The target is a RelE/StbE family addiction module toxin from Parabacteroides.

Target sequence: MEKPLIIKWKRTARKKARVTYAWYKKEMGVRAADKFINDILEATDLLALNPNMGQPIELKTETCKRNYRSFVEHKNHKIIYYVEKETIHIADIWSNSQDPKEFSKRLK

Starting minibinder: SNEELRGKIGAILEGVRGTPNVYRDVRNFVRKQQIIRDESIPEEQFLKDLVAAAAKTADRLLKEDAERKAAQ

The predicted pose of the binder on its target:
Amino acid sequence: MEKPLIIKWKRTARKKARVTYAWYKKEMGVRAADKFINDILEATDLLALNPNMGQPIELKTETCKRNYRSFVEHKNHKIIYYVEKETIHIADIWSNSQDPKEFSKRLK
Amino acid sequence: SNEELRGKIGAILEGVRGTPNVYRDVRNFVRKQQIIRDESIPEEQFLKDLVAAAAKTADRLLKEDAERKAAQ
């Protein structure tokens, strides 16, 4: 088995995961919240082994210096990430309704 | 110190590495708690609570794994 990339979570992604976890816990109970986060963690493990599985994100600005990708988790969420050196950086977690143009304004 | 507390979490994970399903579940538990951490709680208190919760979780999962294997 090839060595997986080191996984690091950016502050924005951690905050989004925390807010989303709290929403699931409130609306659907702790079991649904745990499933959400565990599914995300397992997806990041797959991405660490296979970083090209996600789709490249086309950005409209020249200020972004990173090659962001998105990976759809169970149709409900996208994991936004990029690779630098031997690390995969989890940059954001999106809901399916989130505007990609709004996201590109936050990337740097 | 926070370094000592992180070392204790690492030791708990090493203690269950020989049981892959338990290792995966404890590792995911630890990673979940770090991601969803309430940042209003000081890091030292968070790490103390995490060490205790991870140890308890590891012990429970090892017992459940042994019970499953005995029932097979």

All structures and binding outcomes here were predicted by computer, and none was measured in an experiment.

The first variant, I36V in the binder's second helix, ranked worse than the starting design. The isoleucine rested against the target's Y21, and valine kept that contact. Valine is one carbon smaller, so it probably covered the aromatic ring less fully.

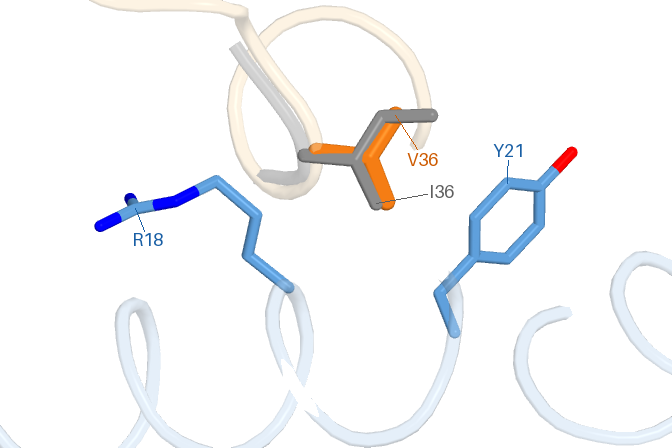
I36V beside target R18 and Y21, with the old side chain in gray, the new one in orange and target residues in blue. Dashes in these pictures mark polar contacts in a single prediction; only those that persist from model to model count as bonds in the text.

With I36Y at the same position, predicted affinity decreased sharply. The binder could no longer be placed reliably on the target, leaving no new contacts to inspect. A long, rigid tyrosine may simply not have fitted the space that isoleucine occupied beside target Y21.

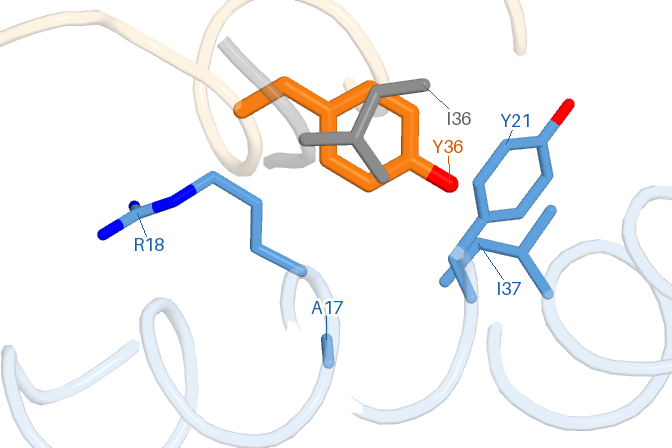
I36Y with target residues A17, R18, Y21 and I37.

D25S, earlier in helix 2, left the ranking about the same and was not kept. Neither aspartate nor serine made a lasting contact with the target, which may be why removing the negative charge mattered so little in this pose.

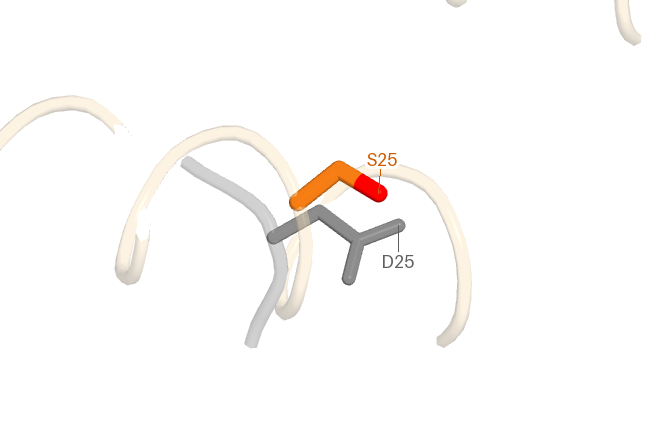
D25S, with no target residue near enough to be drawn.

The charge reversal K32E, also in helix 2, weakened the modelled interaction. Lysine had formed a salt bridge with target D34 and lain against I37. Glutamate touched target I37 and L41 but could not pair with D34, and the bridge from binder R27 to target D45 disappeared too. Putting one acidic group near another probably added to the cost.

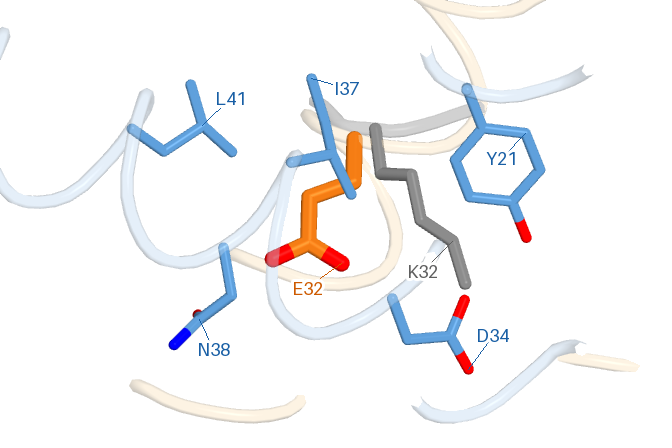
K32E among target residues Y21, D34, I37, N38 and L41.

A variant combining R31L and I35Q in helix 2 was predicted to bind far worse. Binder R31 had done two jobs, lying along target L41 and pairing with D45, while binder I35 sat against target W9. The variant had no dependable pose. Leucine cannot form a salt bridge and glutamine is a more polar partner for tryptophan, so either substitution could have been responsible.

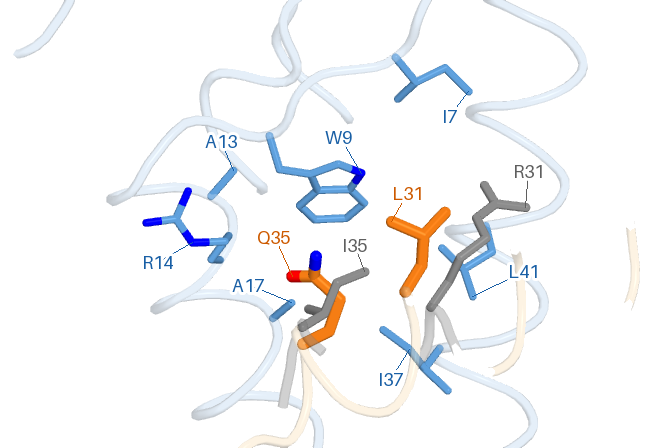
R31L and I35Q, with target residues including W9, I37 and L41.

K32A, together with D49N in helix 3, was predicted to be tolerated but brought no gain, so the starting design stayed in place. Alanine still touched target I37, although the salt bridges from binder K32 to target D34 and from binder R27 to target D45 were gone. Position 49 had no stable target contact with either residue. This suggested that the lysine's bridge was dispensable.

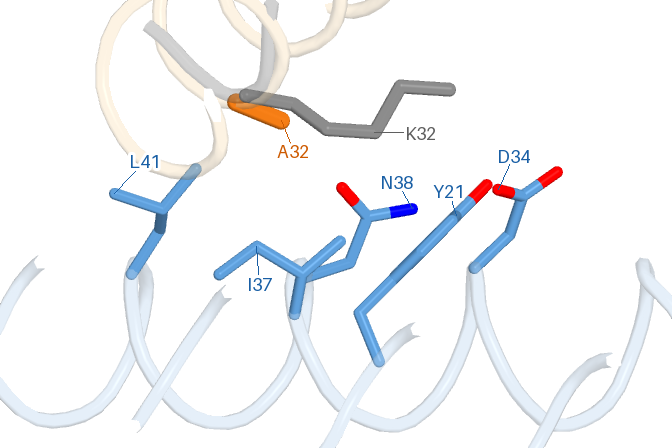
K32A with target Y21, D34, I37, N38 and L41.

Pairing R31I with K32V lowered predicted affinity. The salt bridges to target D45 and D34 were lost and the binder moved, with I31 meeting target W9 and V32 only grazing I37 and L41. Binder Q34 gained a backbone hydrogen bond to target R18, and binder I35 reached A17 and R18. These additions apparently did not make up for the original arrangement.

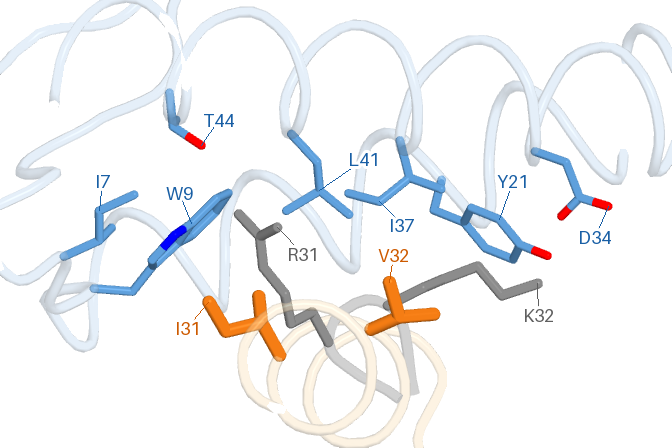
R31I and K32V, with target residues including W9, D34, I37 and L41.

On its own, I35F ranked worse. Phenylalanine kept the contact with target W9, extended to R14, A17 and I37, and made a backbone hydrogen bond to R18. Binder E39 also gained a salt bridge with target R18. The contacts do not explain this result, a reminder that touching more of the target need not mean fitting it better.

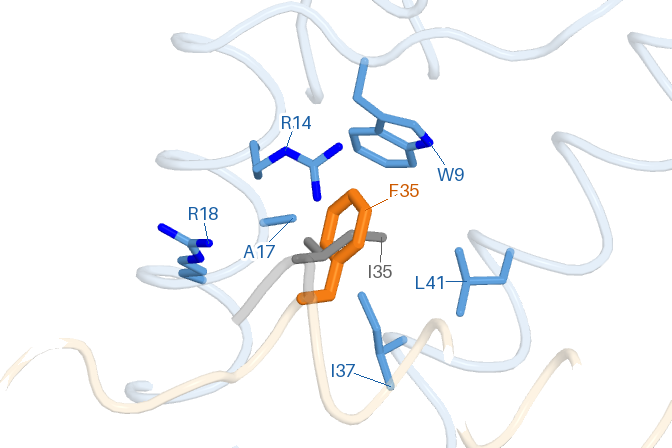
I35F among target W9, R14, A17, R18, I37 and L41.

The modelled interaction became much weaker with I35Y and R37K, the latter in the loop after helix 2. Originally, I35 met target W9 and R37 only brushed target R18, whereas the variant could not be positioned with confidence. Because lysine preserves the charge at a marginal contact, the bulky tyrosine was the likelier cause, though the two were not tested separately.

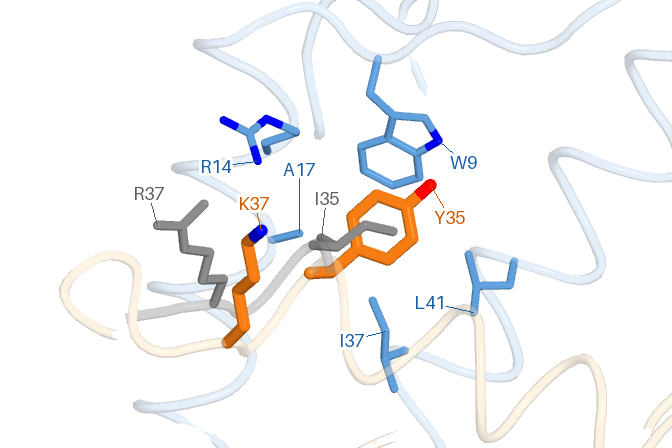
I35Y and R37K with target W9, R14, A17, I37 and L41.

I36S was predicted to be highly damaging. A small polar serine replaced the hydrophobic partner of target Y21, and no trustworthy pose emerged. Taken with the valine and tyrosine variants, this suggested that position 36 needed both the nonpolar character and the approximate size of isoleucine.

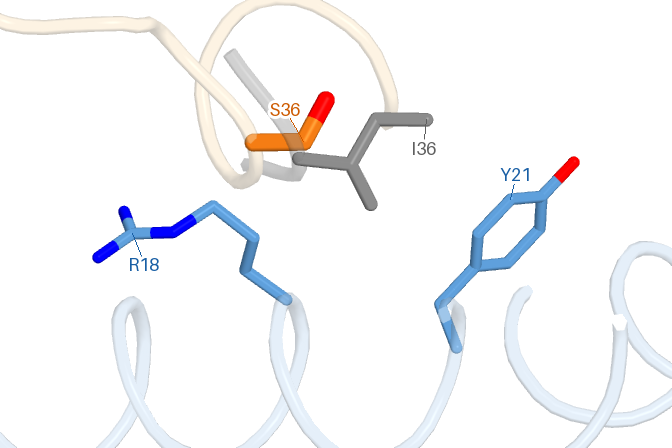
I36S next to target R18 and Y21.

Introducing two glutamates into helix 2, N28E and I35E, caused a large drop in predicted affinity. Binder N28 had rested on target L41 and I35 on target W9, and the new binding geometry was uncertain. Burying charges against those hydrophobic side chains would mean stripping away water with little in return, a plausible penalty at either position.

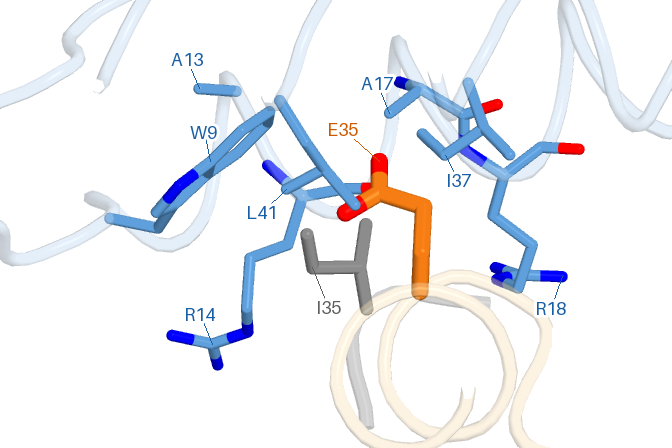
I35E, with the variant overlaid on the earlier design's pose, near target residues including W9, A17 and L41.

I35F returned alongside the loop substitution E39R, and the pair was predicted to bind worse. Binder E39 had formed a salt bridge with target R11, which an arginine could not preserve, and the partner of target W9 was enlarged again. No reliable pose was found. Since I35F had ranked worse alone, the effect of the charge reversal remained unclear.

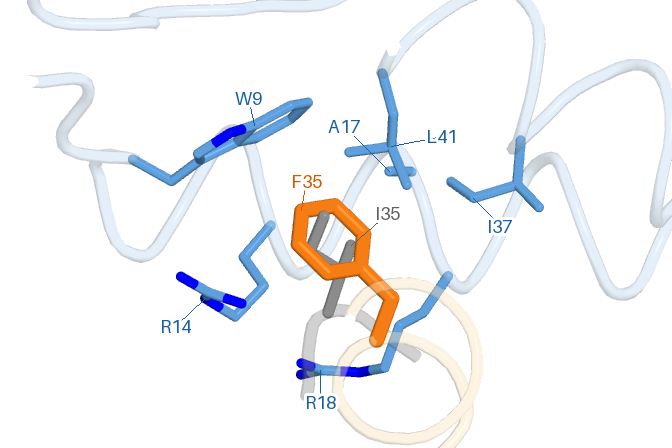
I35F with target residues W9, R14, A17, R18, I37 and L41.

G15R, in helix 1, ranked better and became the best design so far. Neither glycine nor arginine held a consistent contact with the target, so the contacts offer no direct explanation. Arginine favors a helical backbone much more than glycine does, and it may have steadied the binder's own fold.

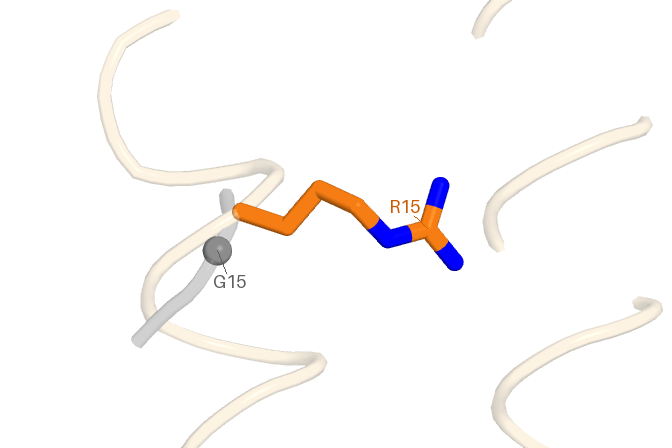
G15R, with no target residue close enough to appear.

Added to the G15R design, I36E and E39W ranked far worse. In that design, binder I36 lay against target R18 and Y21, and E39 paired with target R14. The variant had no convincing placement. It put a charge at a hydrophobic contact and removed one from a salt bridge, and both changes may have hurt.

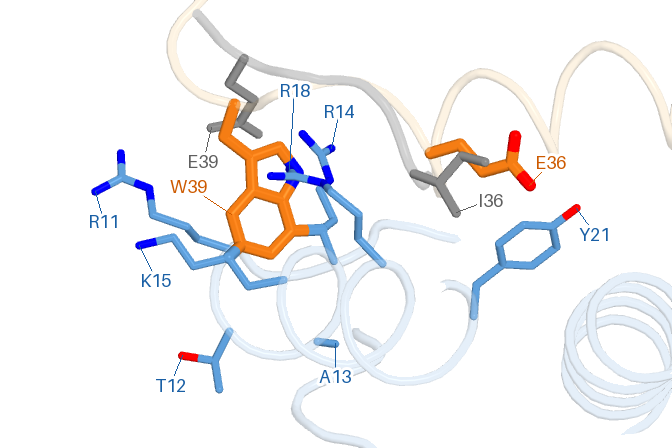
I36E and E39W, with target residues including R11, R14, R18 and Y21.

Predicted affinity fell steeply with R24P and E39L. Binder R24, in helix 2, had only skimmed target E42, and proline made no persistent contact. Leucine at 39 leaned on target R18 in place of the salt bridge to R14. Proline may have distorted the helix, but its effect could not be separated from the loss of that charge pair.

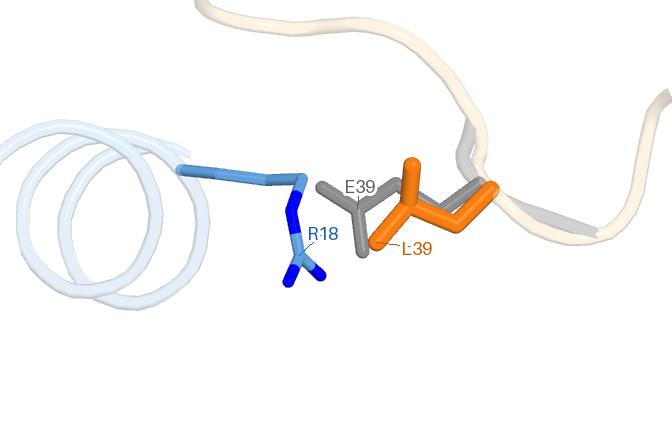
E39L beside target R18, with the old binder overlaid on the new pose.

K32F and Q34A, both in helix 2, made the modelled interaction far stronger and joined G15R in the best design so far. Where lysine had paired with target D34 and touched I37, phenylalanine nestled among target A17, Y21, F36 and I37, a hydrophobic cluster well suited to an aromatic ring. Binder position 34 had no regular target partner before or after.

The binder also settled into a different position. Its D25 and N28 gained hydrogen bonds to target N38, its I36 traded target Y21 for A17, and its R27 lost the bridge to target D45. Burial of the ring seemed the likeliest source of the gain, although this variant alone could not establish that.

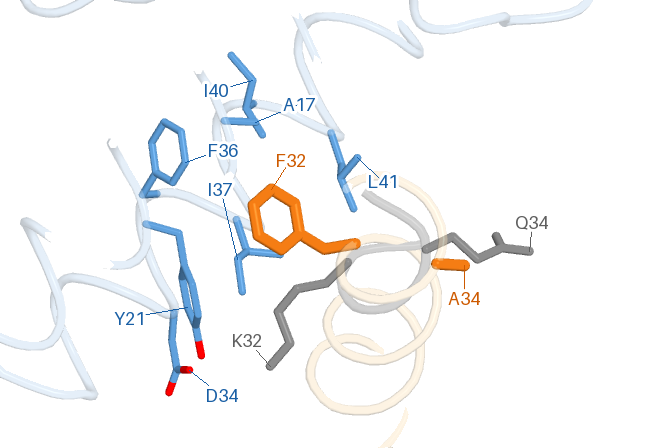
K32F and Q34A, with target residues including A17, Y21, F36 and I37.

On this new background, R37D in the loop and R60H in helix 3 were predicted to bind much worse. Binder R37 had made a backbone hydrogen bond to target R18, while aspartate scarcely reached target R14. Binder R60 had lain against target V30 and paired with D34, while the shorter, mostly neutral histidine only brushed target R31. Either loss could have mattered.

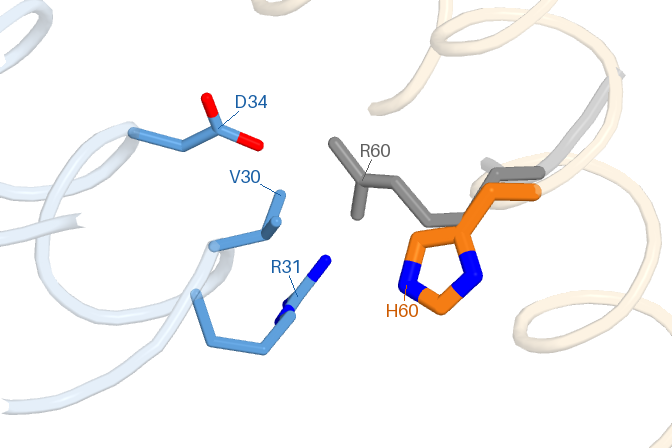
R60H with target V30, R31 and D34.

F32A ranked far worse than the best design so far. Alanine retained only target I37 from the hydrophobic cluster, and the binder moved again. Its I36 returned to target Y21 and its I35 met L41, while the hydrogen bonds to target N38 and the contact between binder N28 and target L41 vanished. Because Q34A was still present, this variant isolated the phenylalanine as essential to the predicted gain, probably by anchoring the pose.

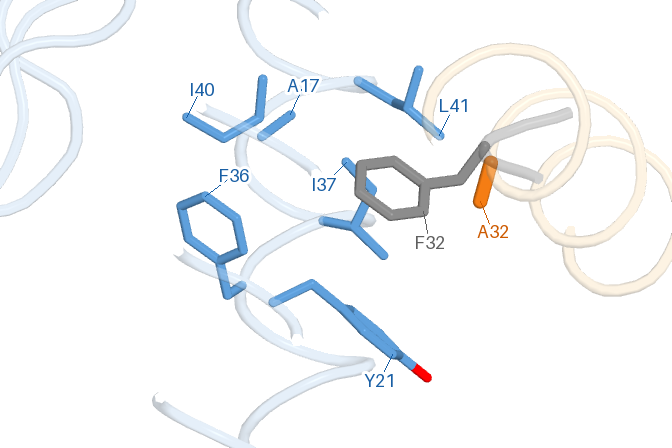
F32A among target A17, Y21, F36, I37, I40 and L41.

The loop substitution D38Y left predicted affinity essentially unchanged and was not carried forward. Aspartate had made glancing contact with target R18, and tyrosine lay more fully against it. Aromatic rings can stack well with arginine, but here the closer contact brought no evident benefit.

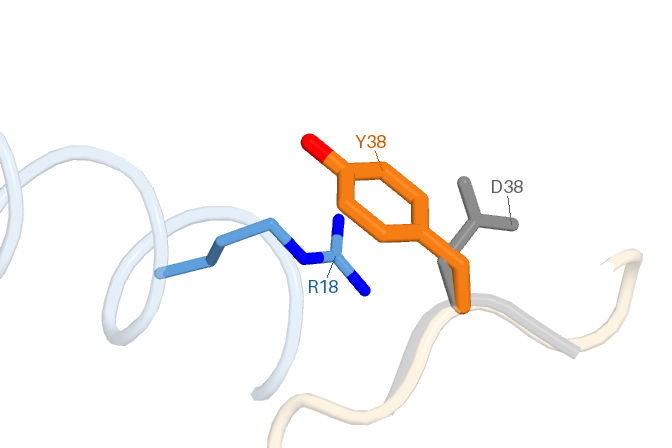
D38Y beside target R18.

The best design overall carried G15R, K32F and Q34A. It ranked far better than the start, and its interface was predicted with confidence.

Final sequence: SNEELRGKIGAILERVRGTPNVYRDVRNFVRFQAIIRDESIPEEQFLKDLVAAAAKTADRLLKEDAERKAAQ

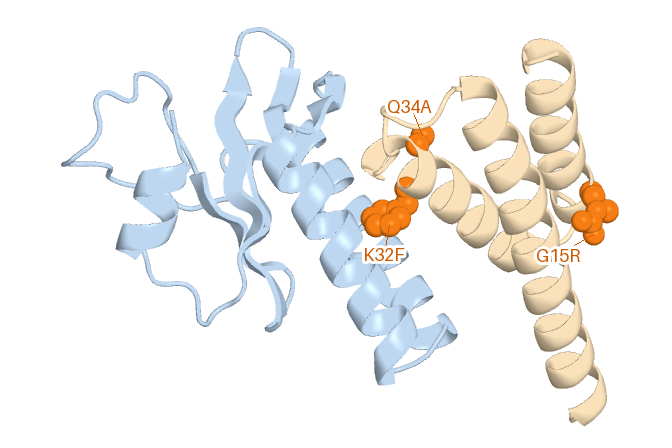
The whole final complex, with the target in pale blue, the binder in pale orange and side chains that differ from the start as orange spheres.

For this target, the predictions favor a binder helix that presents well-fitted hydrophobic side chains. Phenylalanine at binder position 32 was central, filling the space among target A17, Y21, F36 and I37. Isoleucine was preferred at 35, against target W9, and at 36, which ended up against target A17 and R18. Those two positions were varied only before F32 arrived, but every variant that changed either ranked worse, whether the replacement was aromatic, polar, charged or, at 36, just smaller.

Around that core, the favored design had complementary polar groups. Binder D25 and N28 hydrogen-bonded to target N38, and binder I36 and R37 made backbone hydrogen bonds to target R18. The binder's R31 and R60 paired with target D45 and D34 while also covering L41 and V30, and its E39 and E64 paired with target R14 and R31. Their individual importance is less certain, since none was changed alone in the final pose. Away from the interface, arginine was favored over glycine at binder position 15.

The predictions argue against alanine or glutamate in place of the binder's F32, against extra bulk or polarity at 35 and 36, and, more tentatively, against proline in helix 2 or removal of the remaining salt bridges. They favored an aromatic ring where the target had a hydrophobic pocket to receive it, even at the price of a salt bridge.